Substitutions in a minibinder against a MazG-like protein

The target is a MazG-like family protein from Enterocloster.

Target sequence: MNRADWRRQARQRDRISQEIIHKAQQQLNDGRVEAMMVCMALGLHQEFGFDRDDCLRALRAVDSLMYPWIRGECSLEDMQRQVREEIGIEIRC

Starting minibinder: SAEAFRKIVDGKLERARARLDEFKANHDQMSAEQRMAMQMGISYTLFLVKTLQLNSDDFNEEQYEEAEKLLKELGEQ

Modelled complex:
Amino acid sequence: MNRADWRRQARQRDRISQEIIHKAQQQLNDGRVEAMMVCMALGLHQEFGFDRDDCLRALRAVDSLMYPWIRGECSLEDMQRQVREEIGIEIRC
Amino acid sequence: SAEAFRKIVDGKLERARARLDEFKANHDQMSAEQRMAMQMGISYTLFLVKTLQLNSDDFNEEQYEEAEKLLKELGEQ
């Protein structure tokens, strides 16, 4: 096996390793998102009496707020600042 | 109305597809925050589509299955 073949195989192994890591991270992320959505609905219902339509509306609002963040139009820090300024809560780790 | 609801869900699926395509093309060049935003945000939208459909009077199997397909594609990235 010549030097070029070794480099190609090494690059392929690196891609496969990253692919496995990304897939595992996404599967963990999916479970966390689902659990948070469930907990949000239950929390809103138990604390504020949100019914079915209220909870679905709230879940849709969260989706709409995430779009600027996904698009890179704002940072998580920007949203944390907005929560502090508008609601008076500090949410950060 | 049923048509308005279907259009809302179609819009969410269309946006999720667009974001997933962008992620597939560029994820190696994204910052850690951008990757987190993409992965969490796309997943959230797709789980929301499934949730909206499961709780709809007019369940749309095609929209539900598209959300599952996109979730699988996201997990393959």
């Amino acid at each position: 096996m010549n030097r070029a073949d070794w480099r190609r195989q090494a690059r392929q192994r690196d891609r496969i390793s990253q692919e496995i890591i990304h897939k595992a991270q996404q599967q963990l992320n999916d479970g966390r998102v689902e659990a948070m959505m469930v907990c949000m609905a239950l929390g809103l219902h138990q604390e504020f009496g949100f019914d079915r339509d209220d909870c679905l509306r709230a879940l849709r609002a969260v989706d709409s707020l995430m779009y600027p963040w996904i698009r890179g139009e704002c940072s998580l820090e920007d949203m944390q600042r907005q929560v502090r300024e508008e609601i008076g809560i500090e949410i950060r780790c | 109305s049923a048509e308005a609801f279907r259009k809302i869900v179609d819009g969410k699926l269309e946006r999720a597809r667009a974001r997933l395509d962008e992620f597939k093309a560029n994820h190696d060049q994204m910052s850690a925050e951008q990757r987190m935003a993409m992965q969490m945000g796309i997943s959230y939208t797709l789980f929301l589509v499934k949730t909206l459909q499961l709780n709809s009077d007019d369940f749309n199997e095609e929209q539900y299955e598209e959300a599952e397909k996109l979730l699988k594609e996201l997990g393959e990235q």

All structures and binding effects described here come from computation rather than measurement.

The first variant carries Q39D, in the binder's second helix, where the glutamine only grazes target residues Q26 and N29. The substitution is predicted to be neutral, so the starting design remains the incumbent, the best design so far and the parent of the next variant. The aspartate finds no lasting partner, and binder Q34 loses its hydrogen bond to the backbone of target I70. The glutamine side chain at position 39 probably contributes little.

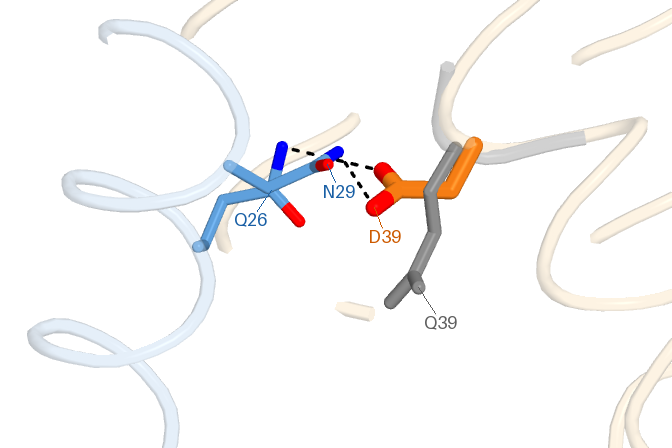
Q39D beside target Q26 and N29, with the old side chain in gray, the new one in orange and target residues in blue. Each close-up shows one of several predicted models, with close polar atoms joined by dashes; the text follows the consensus of the predictions, so the two can differ.

Q39R replaces the same lightly engaged glutamine with a long, positively charged side chain. This variant ranks worse than the incumbent, and it cannot be placed on the target with confidence. Since aspartate is tolerated, arginine's length or charge may be the trouble, but there are no reliable contacts to confirm either.

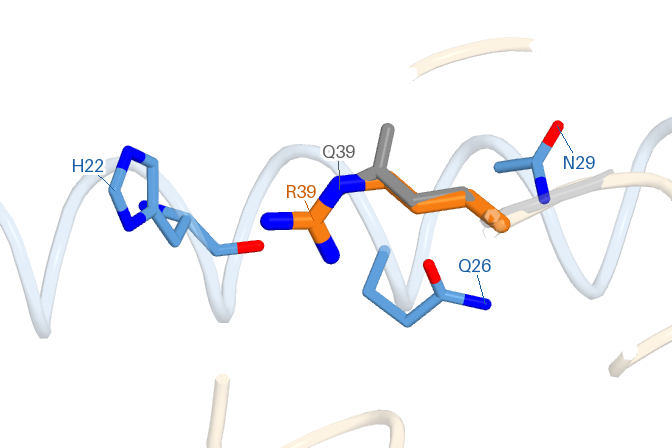
Q39R overlaid on the incumbent's pose, with target H22, Q26 and N29.

In the first helix, K12L puts a leucine in place of a lysine that forms a salt bridge with target D63. Predicted affinity decreases, and no dependable binding pose emerges. Leucine cannot pair with a carboxylate, so the missing charge interaction is the likely cause.

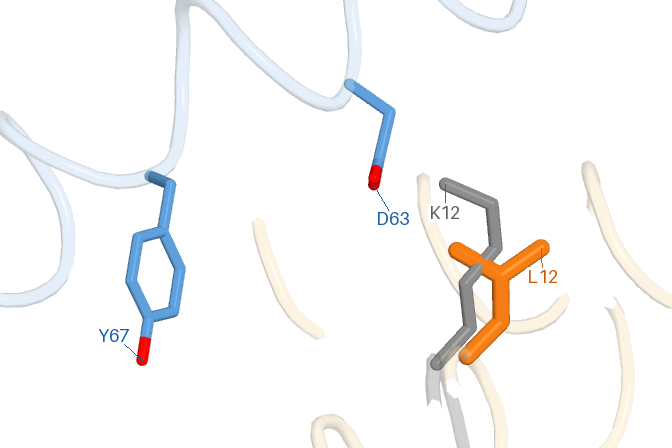
K12L with target D63 and Y67.

Q77T changes the binder's C-terminal residue, a loop glutamine with no persistent contact to the target. The variant scores about level with the incumbent and is not carried forward. The threonine just brushes target H22, apparently too lightly to matter.

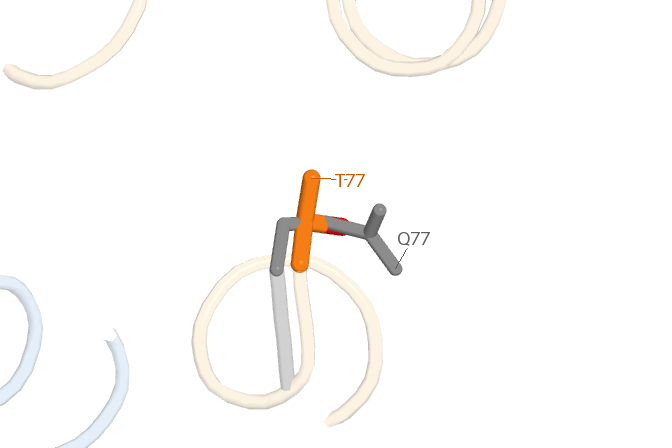
Q77T, with no target residue near enough to be drawn.

Binder L48, in the second helix, rests against target L59, R60 and D63, and L48V shortens it while keeping it hydrophobic. The substitution is predicted to be deleterious. The modelled complex is uncertain, so the new contacts are unknown. Valine may fall short of the surface that leucine reaches, and its branching next to the backbone is less suited to a helix.

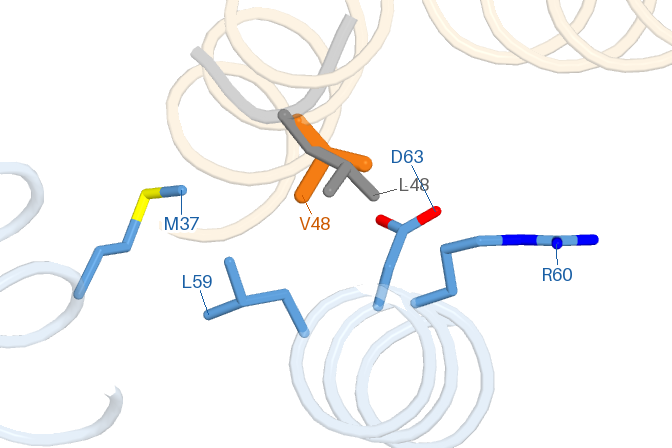
L48V among target M37, L59, R60 and D63.

One helical turn away, T45K exchanges a threonine that hydrogen bonds to target D63 for a lysine. The variant scores below the incumbent and yields no trustworthy pose. Lysine could in principle pair with the aspartate, but it may be too long for a spot that threonine fits, and binder K12 already supplies a positive charge there.

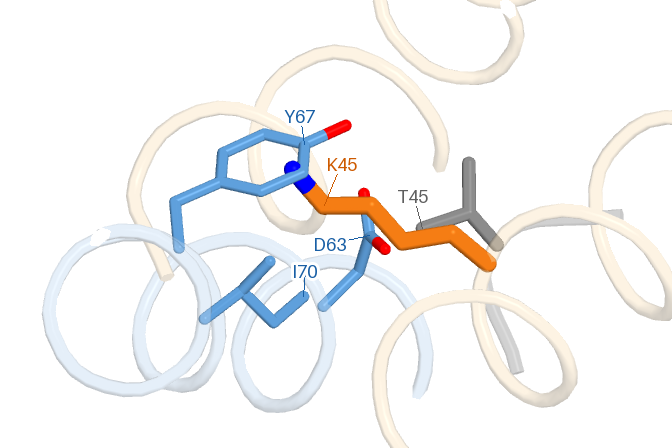
T45K overlaid on the incumbent's pose, with target D63, Y67 and I70.

I8E introduces a negative charge in the first helix, where the isoleucine makes only glancing contact with target R60. Predicted affinity increases sharply, and this variant becomes the incumbent. The glutamate lies against R60 and forms a salt bridge with it. Elsewhere, binder S43 gains a hydrogen bond to target N29, while binder F47 loses contact with target E34. The gain most likely comes from giving the arginine an oppositely charged partner.

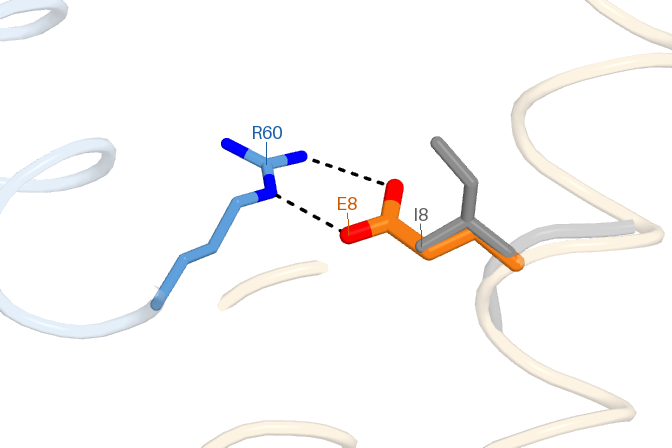
I8E next to target R60.

E8W then swaps that glutamate, with its packing and salt bridge to target R60, for a tryptophan. The variant ranks far worse. Tryptophan still lies against R60, but the salt bridge is gone, and a few added packing contacts elsewhere do not compensate. Taken together, isoleucine, glutamate and tryptophan suggest that position 8 rewards negative charge more than hydrophobic bulk.

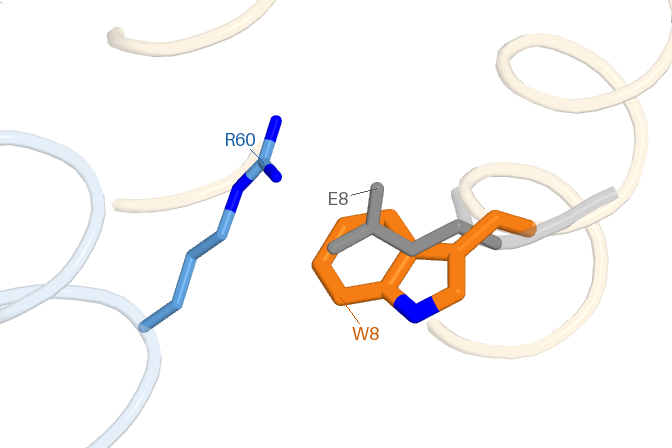
E8W next to target R60.

Binder L52 also leans on target R60, from the second helix, and L52Q makes it polar at a similar size. This is computed to be strongly unfavorable. The glutamine keeps contact with R60, but binder E8 no longer packs against that arginine, and the salt bridge from binder K12 to target D63 disappears. The leucine may help hold this region in an arrangement that suits the neighboring charge pairs.

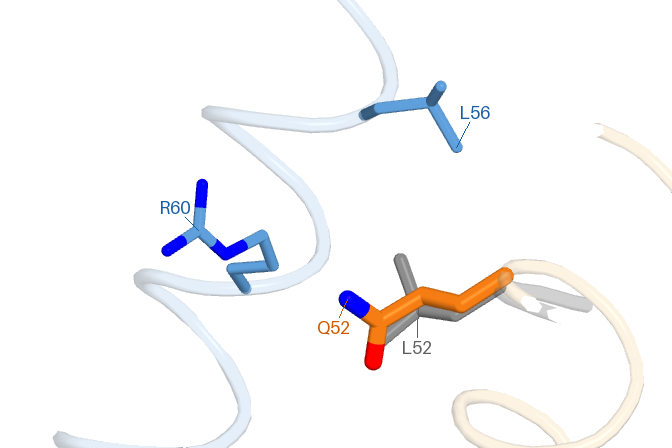
L52Q with target L56 and R60.

L52V replaces the same leucine on target R60 with a smaller hydrophobic residue. The variant scores far below the incumbent. Valine only skims target L56 and R60, and binder E8 again loses its packing against the arginine. With the glutamine result, this suggests that position 52 needs both reach and nonpolar character.

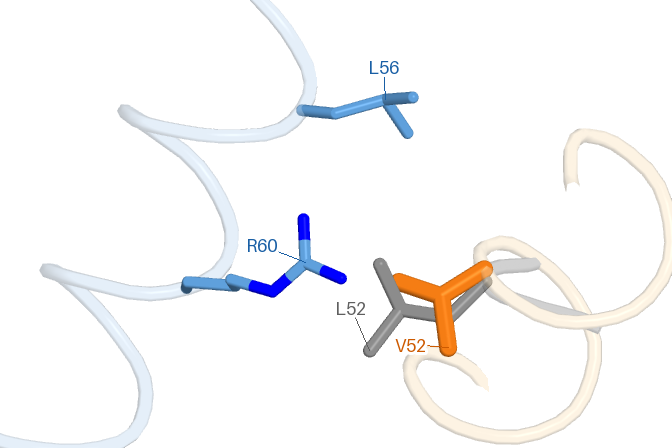
L52V with target L56 and R60.

S43Y places a large aromatic ring in the second helix, where the incumbent's serine hydrogen bonds to target Q26, N29 and D30. Predicted affinity decreases. The tyrosine trades those bonds for packing against target D30 and V33. In addition, the backbone of binder Q39 loses its hydrogen bond to target N29, and binder L74 loses contact with target Q26. A small polar side chain probably lets the two surfaces sit closer here.

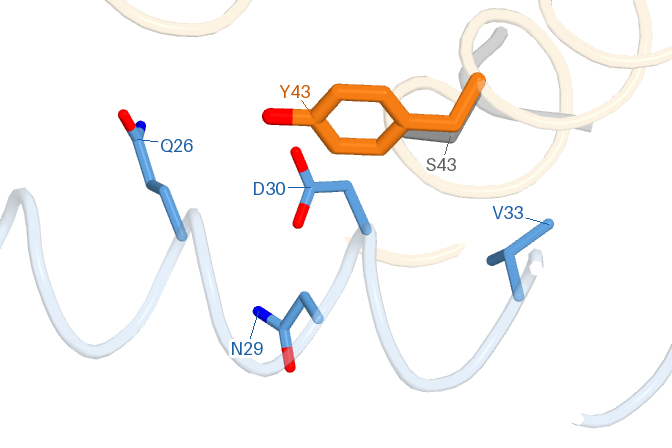
S43Y among target Q26, N29, D30 and V33.

F5Y adds a hydroxyl to a first-helix phenylalanine that makes only marginal contact with target R60. The substitution is predicted to be highly deleterious, and the variant has no reliable docked arrangement. The phenylalanine's slight contact with the target does not explain so large an effect.

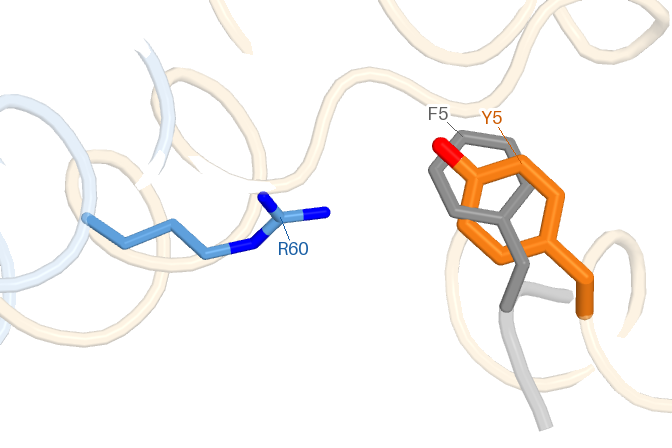
F5Y overlaid on the incumbent's pose, with target R60.

L48M puts a longer, unbranched side chain at position 48, where the leucine in the current incumbent touches target L59 and D63. The variant ranks worse. Methionine keeps the contact with L59 but meets target R60 in place of D63. As valine also scores below leucine, the site seems to prefer leucine's particular shape, and methionine's flexibility may add a cost.

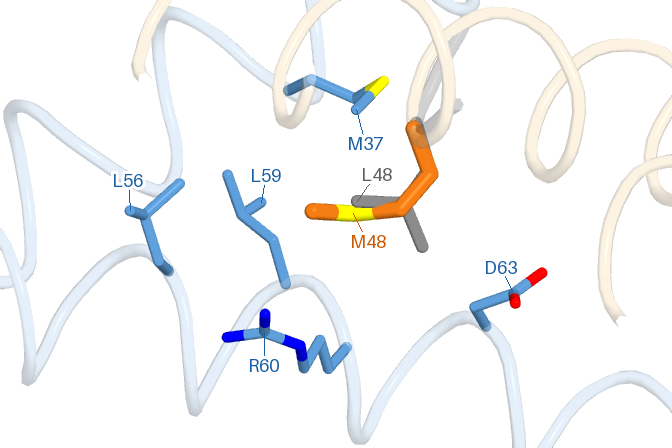
L48M among target M37, L56, L59, R60 and D63.

Early in the second helix, binder E33 hydrogen bonds to target W69 and to the backbone of target L76. E33L makes this residue nonpolar. Predicted affinity decreases steeply. The leucine has no stable contact with the target, and binder M36 loses its packing against W69, although binder R19 picks up new contacts. The glutamate's hydrogen bonds probably anchor this end of the interface.

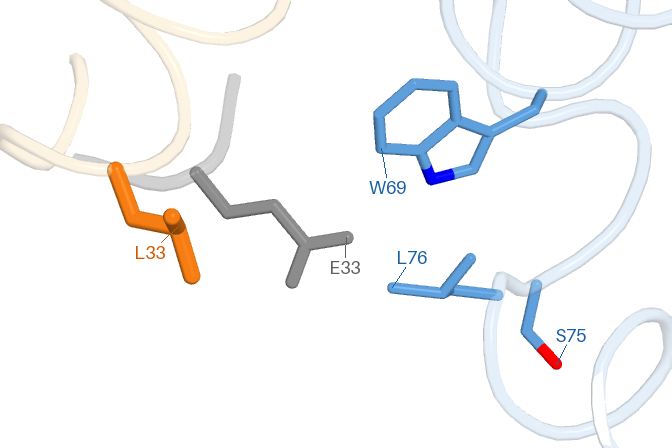
E33L with target W69, S75 and L76.

R19F replaces a first-helix arginine that lies against target I70 with a phenylalanine. The substitution is computed to be favorable and joins I8E in a new incumbent. The ring contacts both I70 and R71 of the target. Binder R15 also gains a hydrogen bond to target Y67, and binder E33 and M38 gain packing against target S75 and I70 respectively, while binder S43 loses its bond to target N29. In the starting design, R19 sits near the like charge of R71, so phenylalanine may help both by removing repulsion and by covering nonpolar surface.

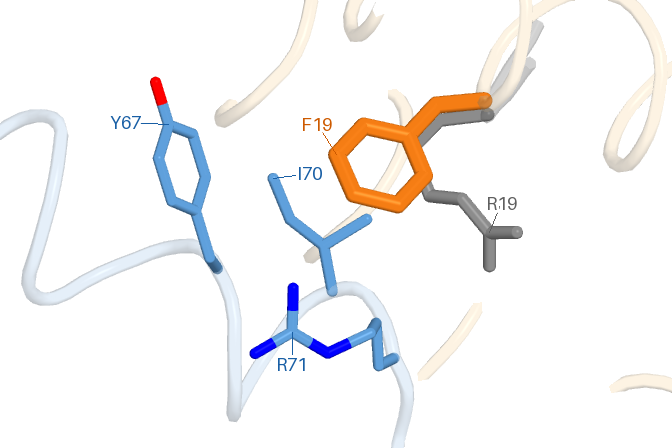
R19F with target Y67, I70 and R71.

F47Q puts a polar amide in the second helix, in place of a ring that spans target D30, V33, E34 and M37. The variant scores above the incumbent and takes its place. The glutamine gives up that packing and hydrogen bonds to the backbone of D30, while the backbone of binder Q39 gains a hydrogen bond to target Q26. With acidic side chains bordering the patch, a polar residue may suit it better than a ring that shields them from water.

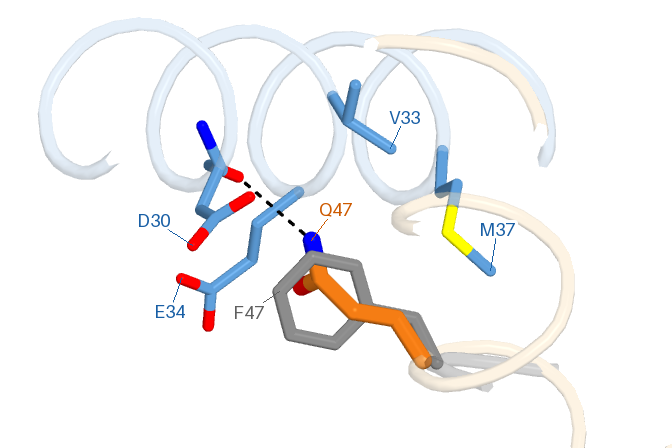
F47Q among target D30, V33, E34 and M37.

The best design of the series combines I8E, R19F and F47Q. It ranks far better than the starting design, and its interface is predicted with confidence.

Final sequence: SAEAFRKEVDGKLERARAFLDEFKANHDQMSAEQRMAMQMGISYTLQLVKTLQLNSDDFNEEQYEEAEKLLKELGEQ

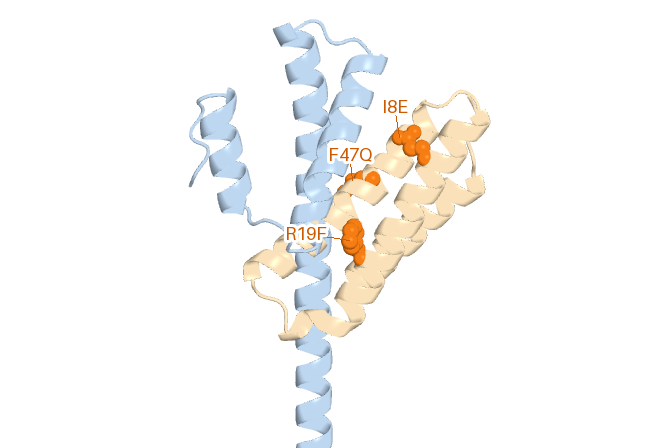
The whole final complex, with the target in pale blue, the binder in pale orange and the side chains changed by I8E, R19F and F47Q as orange spheres.

The predictions favor a binder that meets target R60 and D63 with complementary charges, a glutamate at position 8 and a lysine at position 12. Around those pairs they prefer leucines at binder positions 48 and 52, a compact hydrogen-bonding threonine at 45 and, for unclear reasons, phenylalanine over tyrosine at 5. Binder Y44 lies across target V33, M37, L59, V62, D63 and M66 and looks central, although no variant tests it.

Toward target W69, I70 and R71, the predictions favor a hydrogen-bonding glutamate at binder position 33 and an uncharged aromatic ring at 19, with binder M36, A37 and M38 supplying nonpolar contact. Near target D30 they favor polar side chains, a small serine at 43 and a glutamine at 47. The changes to avoid, by the same predictions, are replacing a charged residue that has a polar partner with a hydrophobic one, reshaping either leucine, adding bulk at position 43, and placing long positive side chains at 39 or 45.